# Side chains at a minibinder interface with a bacterial monooxygenase family protein

The target was an antibiotic biosynthesis monooxygenase family protein from Alphaproteobacteria, possibly a single domain of it. Its site combined a helical surface with neighbouring strands and loops, offering both hydrophobic and charged side chains.

Target sequence: MQHALVDNLVMLAELTVKPDKIEEFLAYTVENLNLSRSYPGNIKFDILINETQPDKVIFYEVWESPKAQQEYMAWRIRAGDLTKLLSLLSGEPKFTPLRSIAT

Starting sequence of the 77-residue minibinder: QRPLTEQERDRYNVSIQELIIIVALYLGDGKDDSSESYKSLKDHSKKAGKQFPDEYKELAKDILREFGVDEFLKYFN

Structure prediction before any mutation:
Amino acid sequence: MQHALVDNLVMLAELTVKPDKIEEFLAYTVENLNLSRSYPGNIKFDILINETQPDKVIFYEVWESPKAQQEYMAWRIRAGDLTKLLSLLSGEPKFTPLRSIAT
Amino acid sequence: QRPLTEQERDRYNVSIQELIIIVALYLGDGKDDSSESYKSLKDHSKKAGKQFPDEYKELAKDILREFGVDEFLKYFN
Repeated sequence: MQHALVDNLVMLAELTVKPDKIEEFLAYTVENLNLSRSYPGNIKFDILINETQPDKVIFYEVWESPKAQQEYMAWRIRAGDLTKLLSLLSGEPKFTPLRSIAT
Repeated sequence: QRPLTEQERDRYNVSIQELIIIVALYLGDGKDDSSESYKSLKDHSKKAGKQFPDEYKELAKDILREFGVDEFLKYFN
């Protein structure tokens, strides 16, 4: 059985939102969700909330390659969207790379 | 010279994501060299220049050039 050298990127981004900005953050990310999902190389982009810690938001992302996600993020910077998003957070996002075992 | 393991690639891909975030923060701060984002970008650039394999150094440098923060390229010797 041969493993591909170019695997999909599976990434979990954990974001902590300023408590007084939670509604604004969620509205903003949902408003932009179609842009994320339509960007070349996106396979999945899910926005999840922690039911017992409402300031904890998770982005579950699957991209065809690390380059596709990096180009997406660069595009969001050029649009001013990423800086807006980051202004709503209490700290920097935590990124955890994942390996899909089954889907 | 050896190929990177998957775990090493994952770690460096995360480091690139972190660099992109910090560039965004620095741009959002108006490229203010007294800002926390400036200090963070400086520190990440120093770390990348010291510890990244060549492939990831070049990627990091391309990111810095793309967003016009070329003053941080000096840390990639």

All structures and binding effects here came from computational prediction, not from experiments. Each mutant was built on the running best and compared with it, and every mutation was in the binder.

## Helix 1 and its neighbours in helix 3

The first mutant was D10Q+V14W+Q17V+E18W, all in helix 1. Asp10 had touched target Pro97 and formed a salt bridge with Arg99, while Val14 lay against target Met11 and Pro97. Gln17 had hydrogen-bonded to target Gln69 and rested on Phe95, which the binder's Glu18 only grazed. This sequence was predicted to bind far more loosely. No reliable pose emerged, so no single mutation could be blamed, although two tryptophans may have crowded the target's strands.

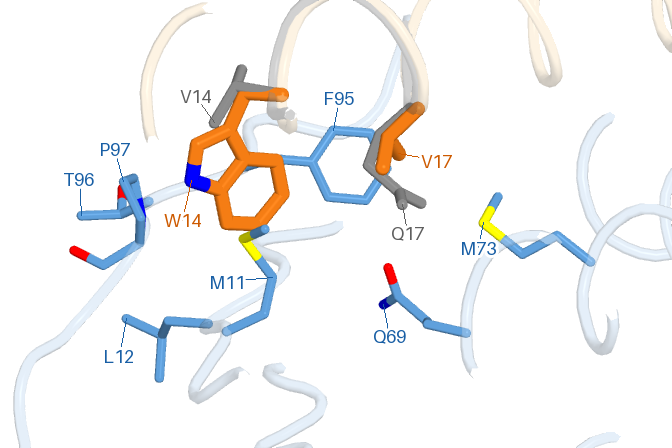
V14W and Q17V overlaid on the earlier pose, with old side chains in gray, new ones in orange and target residues, including Met11, Gln69, Phe95 and Pro97, in blue. Only one of the repeated predictions is pictured each time, with dashes for its possible hydrogen bonds; the text follows the consensus of the predictions, so the two can differ.

L59I changed a helix 3 leucine that just brushed target Gln70. With this mutation, binding was expected to be better, and it was carried forward. Ile59 made equally little contact, so the interface did not explain the gain.

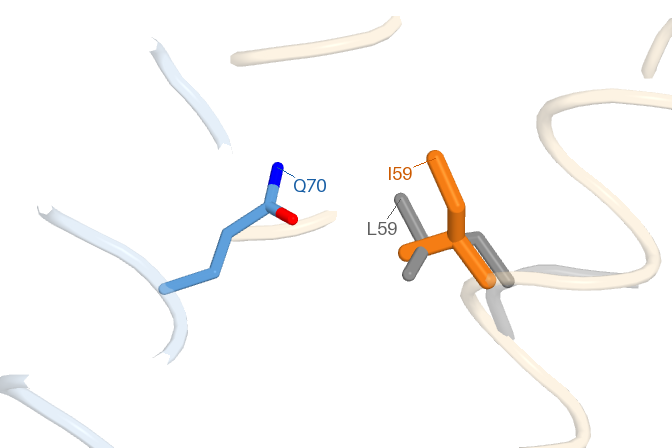
L59I beside target Gln70.

V14E replaced the valine sitting against target Met11, Phe95 and Pro97. In this variant, the modelled interaction was greatly weakened. Glu14 found no stable partner, and several other contacts went, including the hydrogen bond from Gln17 to target Gln69. The hydrophobic patch probably could not compensate for stripping water from a carboxylate.

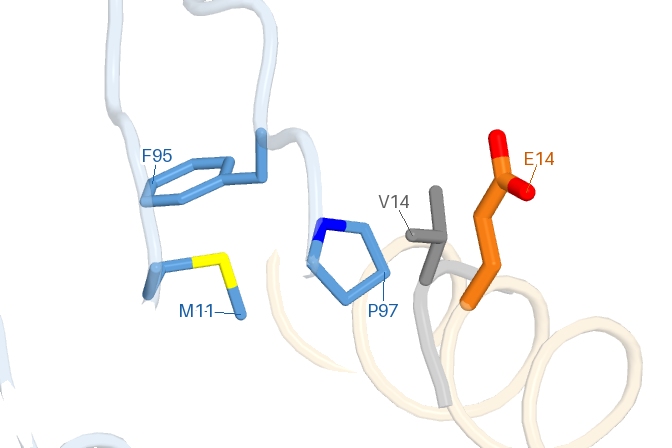
V14E with target Met11, Phe95 and Pro97.

Q17N shortened the glutamine that hydrogen-bonded to target Gln69 and leaned on Phe95. The mutant was predicted to roughly match the running best and was not adopted. Asn17 kept both contacts, suggesting that a shorter amide could do the same job.

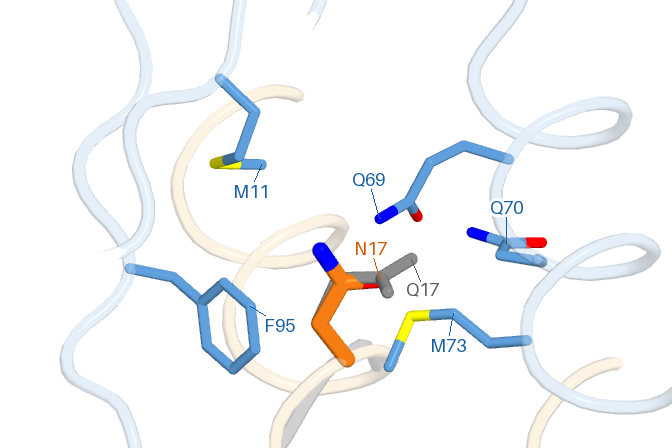
Q17N among target Met11, Gln69, Met73 and Phe95.

E6D+I16T+I21F+A24S ran along helix 1. Glu6 had paired with target Arg99, Ile16 had touched target Gln70, and Ala24 had met target Ile77 and Leu82. Ile21 had nestled among target Met73, Leu82, Leu86, Pro93 and Phe95. The sequence was computed to bind far more loosely, and it could not be placed with confidence. Crowding at position 21 and added polarity at 16 and 24 were plausible causes, but could not be separated.

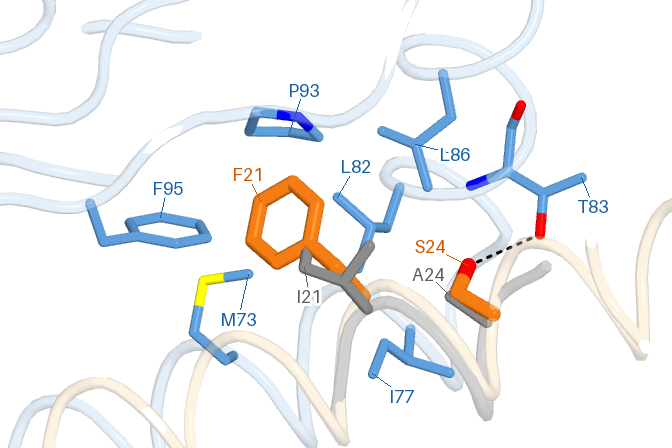
I21F and A24S with target Met73, Ile77, Leu82, Leu86 and Phe95.

E6Q+Q17Y+A24Y+F67W involved both helices. Glu6, Gln17 and Ala24 had the contacts just described, and Phe67 lay across target Ala74, Ile77 and Arg78. With these mutations, binding was expected to be much poorer. The binder took a different pose, with Tyr24 at target Gly91, Glu92 and Pro93, and Trp67 on target Thr83. Gln6 lost contact, while Tyr17 still reached target Gln69. The larger rings may not have fitted the original arrangement.

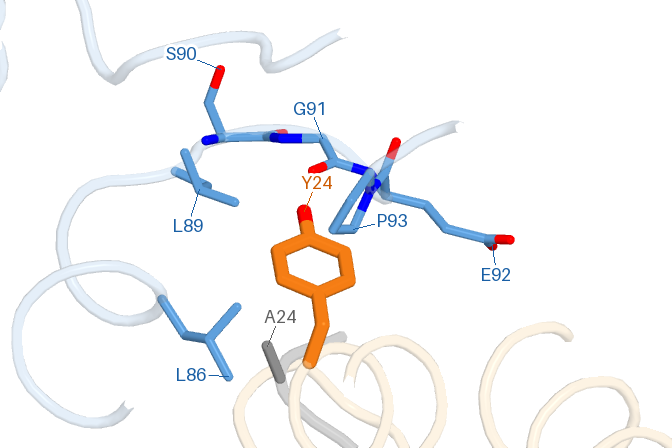
A24Y near target Gly91, Glu92 and Pro93, with the earlier binder overlaid on the mutant's pose.

## The start of helix 1

E6Y removed the glutamate that formed a salt bridge with target Arg99. In this variant, the predicted interaction was essentially preserved, and the running best stayed. Tyr6 lay against that arginine, so the charge pair itself seemed dispensable.

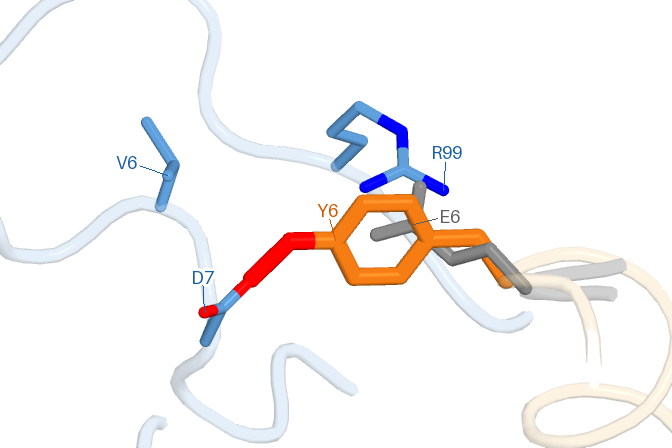
E6Y near target Val6, Asp7 and Arg99.

E6R reversed the charge of the same partner of target Arg99. The mutant was predicted to outperform the running best and took its place. Arg6 rested against the target arginine without a salt bridge, which did not explain the improvement. Glu6 had been near target Asp7 in the starting design, so a positive charge may have suited the wider neighbourhood.

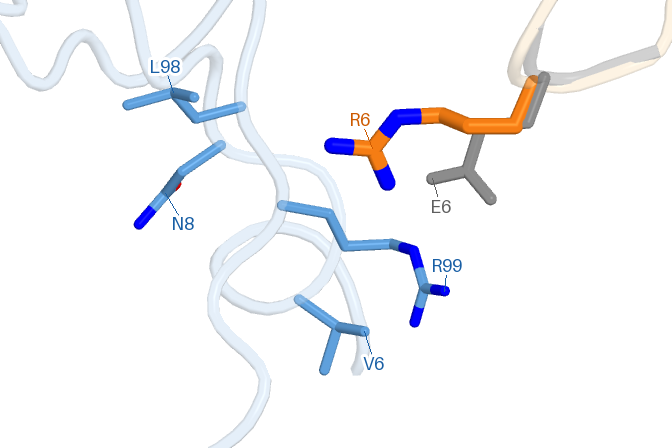
E6R near target Val6, Asn8, Leu98 and Arg99.

## Along the target's helices

E66I replaced the helix 3 glutamate paired with target Arg78. The sequence containing it was predicted to bind far more loosely. Ile66 hardly reached the arginine, so this short, branched side chain probably gave up the salt bridge without supplying anything in return.

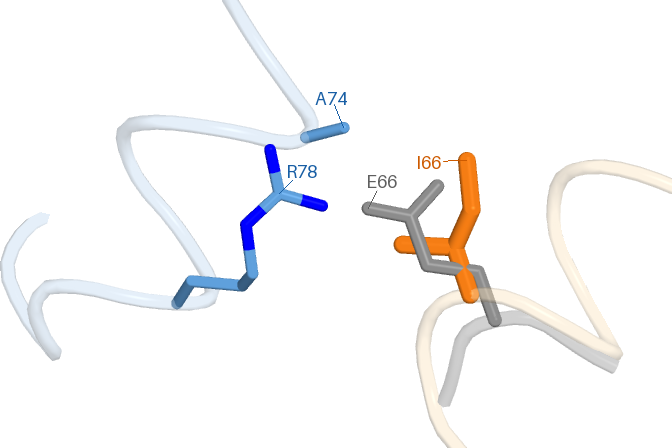
E66I with target Ala74 and Arg78.

Next came Q17H+I21Y+G28S+E66Y. Gln17 had engaged target Gln69 and Phe95, and Ile21 had contacted target Leu82, Leu86, Pro93 and Phe95. Gly28 had skimmed target Thr83, and Glu66 had paired with target Arg78. Binding was expected to be much poorer with this set. His17 and Tyr66 made additional contacts and Ser28 changed little, but Tyr21 retained only target Leu86 and Pro93. A poor fit for this large polar ring was one possible cause, though it was not tested alone.

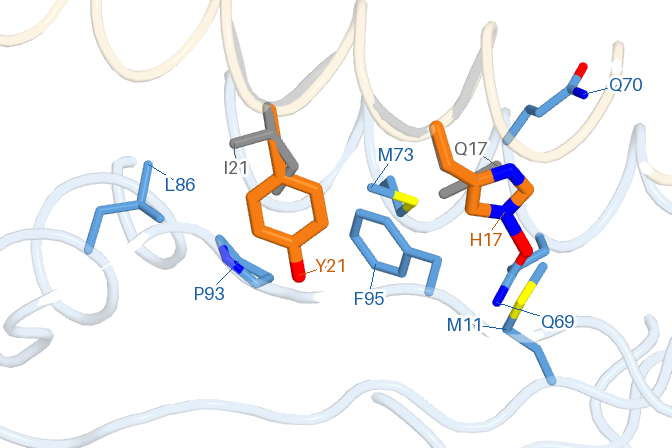
Q17H and I21Y among target Gln69, Met73, Leu86, Pro93 and Phe95.

F67V removed the ring covering target Ala74, Ile77 and Arg78. The modelled interaction was about as strong as before, and Phe67 was retained. Val67 still reached the first two, while the binder's Glu66 settled against target Ala74 and Arg78, perhaps compensating for the smaller side chain.

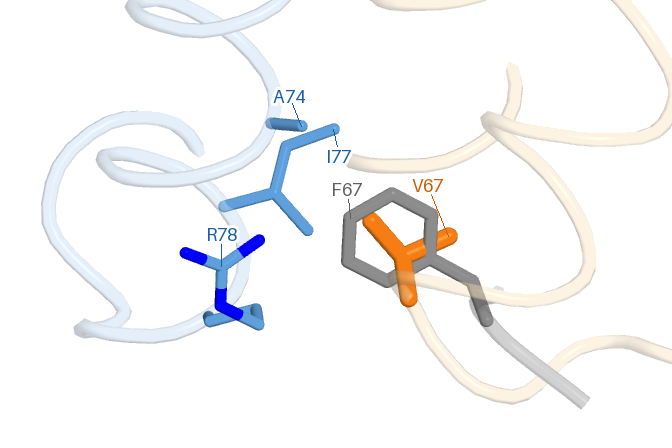
F67V with target Ala74, Ile77 and Arg78.

L27F enlarged a helix 1 leucine in marginal contact with target Ile77. The running best was predicted to remain the better binder. Phe27 had no persistent target contact. So small a contact change hardly explained the result, and an effect on the binder's own packing was possible.

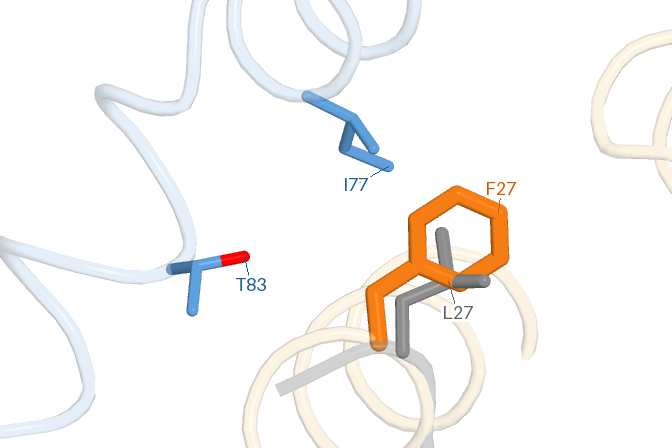
L27F near target Ile77 and Thr83.

## The middle of helix 1 and the target's Glu92 loop

I22K altered an isoleucine that had no consistent contact with the target. This sequence was predicted to bind more tightly and became the running best. Lys22 formed a salt bridge with target Glu92, which the binder's Ile21 now touched too. The long, positive side chain apparently reached a partner that isoleucine could not use.

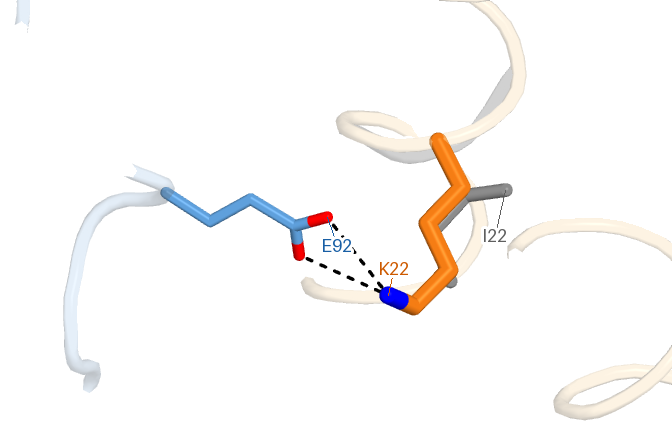
I22K beside target Glu92.

Q17Y+K22N+A24I+L25F changed that lysine and nearby residues. Gln17 had met target Gln69, Met73 and Phe95, Ala24 had faced target Ile77 and Leu82, and Leu25 had touched target Leu86 and Glu92. With this combination, binding was expected to be far poorer. Tyr17 added target Met11, but Asn22 lost the salt bridge, Ile24 traded target Ile77 for Leu86, and Phe25 kept only target Glu92. The binder's Ile16 and Ile20 also lost their helical contacts. Added bulk may have shifted helix 1, compounding the lost charge pair.

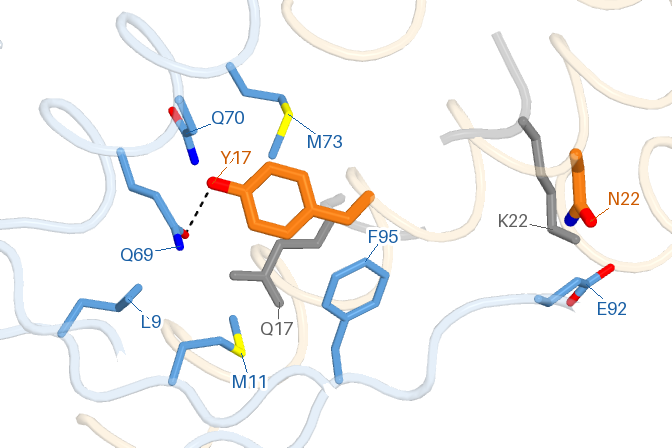
Q17Y and K22N with target Met11, Gln69, Glu92 and Phe95.

D10A+I20F+I21V+S34K followed. Asp10 had touched target Pro97, and Ile20 had touched target Gln70 and Met73. Ile21 had filled the patch around target Leu86 and Phe95, while Ser34 sat in a loop without a stable target partner. In this variant, the predicted interaction was strengthened, and all four mutations were carried forward.

Phe20 extended to target Ala74 and Ile77, whereas Val21 gave up target Met73 and Leu82. Ala10 stayed on target Pro97, and Lys34 remained unengaged. The binder's Val14 and Glu18 picked up target Phe95, although Gln17 lost its hydrogen bond. Moving bulk from position 21 to 20 may have improved the fit, but no mutation could be credited alone.

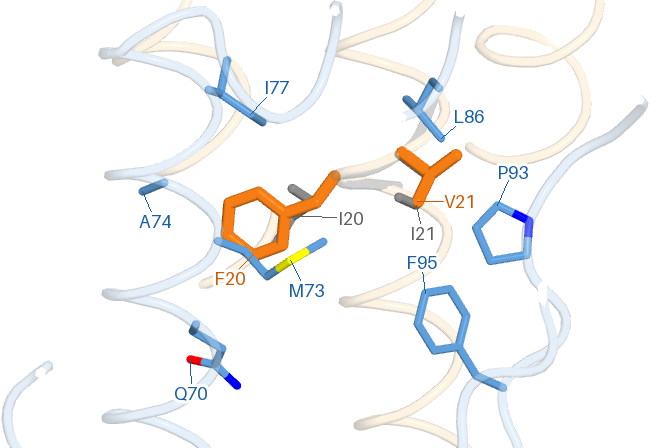
I20F and I21V among target Gln70, Met73, Ala74, Ile77, Leu86 and Phe95.

## The edges of the interface

R6K exchanged the arginine lying against the similarly charged target Arg99. The mutant was predicted to be about level with the running best, so Arg6 stayed. Lys6 formed a salt bridge with target Asp7 instead, suggesting that either positive side chain could serve here.

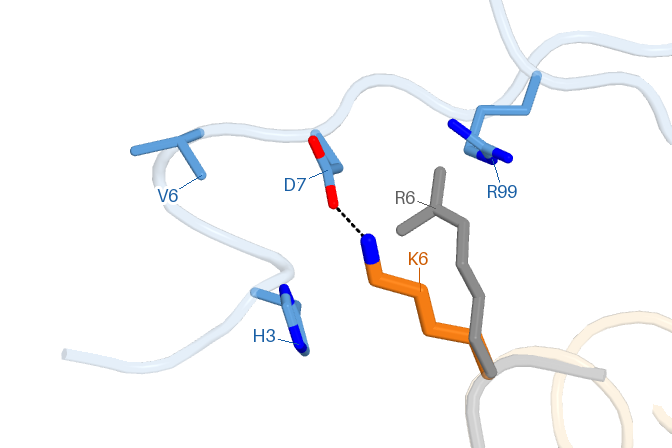
R6K near target His3, Val6, Asp7 and Arg99.

G28H added a side chain where glycine had scarcely met target Thr83. The sequence was computed to bind with much the same tightness and was not kept. His28 rested on that threonine, but the backbone hydrogen bond from the binder's Ala24 to it disappeared, so the effects may have cancelled.

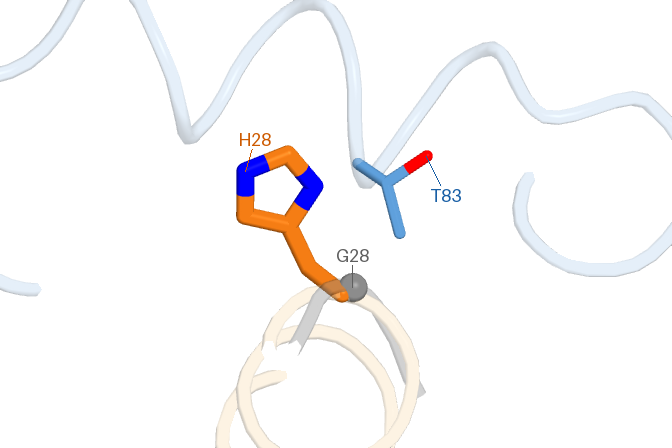
G28H beside target Thr83.

E66F replaced the glutamate salt-bridged to target Arg78. Binding was expected to be comparable, and Glu66 stayed. Phe66 lay against the arginine, while the binder's Phe67 lost contact with it. A flat ring could plausibly stand in for the charge pair where isoleucine had not, although those mutants had different backgrounds.

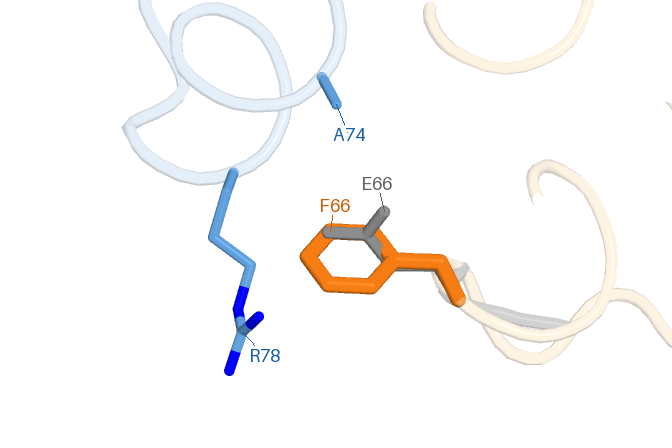
E66F with target Ala74 and Arg78.

## The whole interface

The overall best design carried E6R+D10A+I20F+I21V+I22K+S34K+L59I. It was predicted to bind far better than the start, with a confidently modelled interface.

Final sequence: QRPLTRQERARYNVSIQELFVKVALYLGDGKDDKSESYKSLKDHSKKAGKQFPDEYKEIAKDILREFGVDEFLKYFN

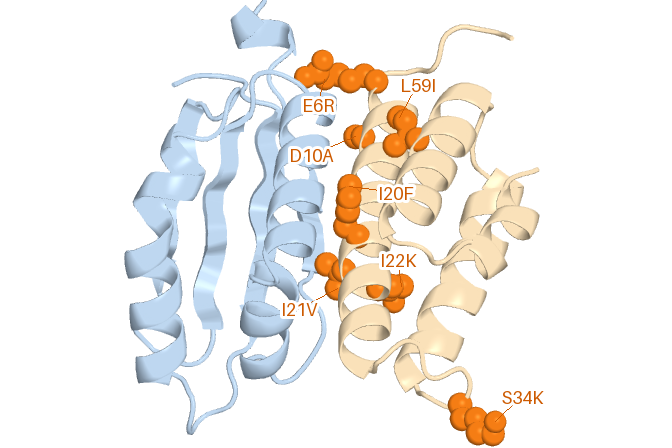
The final complex, with the target in pale blue, the binder in pale orange and side chains that differ from the start as orange spheres.

The predictions favored a largely hydrophobic face on helix 1. Val14 covered target Met11, Phe95 and Pro97, and Phe20 spanned the target helix from Gln70 to Ile77. A branched aliphatic residue at 21 met target Leu86, Pro93 and Phe95, with the binder's small Ala24 and aliphatic Leu25 completing the face. Either amide served at position 17.

Around this face, they favored a positive residue at binder position 6 and lysine at 22, opposite target Glu92. On helix 3, position 66 did best with a side chain that engaged target Arg78, whether glutamate or phenylalanine, and position 67 accepted phenylalanine or valine. The binder's Ile59 and Leu27 were preferred for reasons the contacts left unclear.

The predictions argued against a negative charge at 14, isoleucine at 66 and phenylalanine at 27. They also disfavored every mutant with an aromatic ring at 21 or a larger residue at 24, though that evidence came only from combined mutations.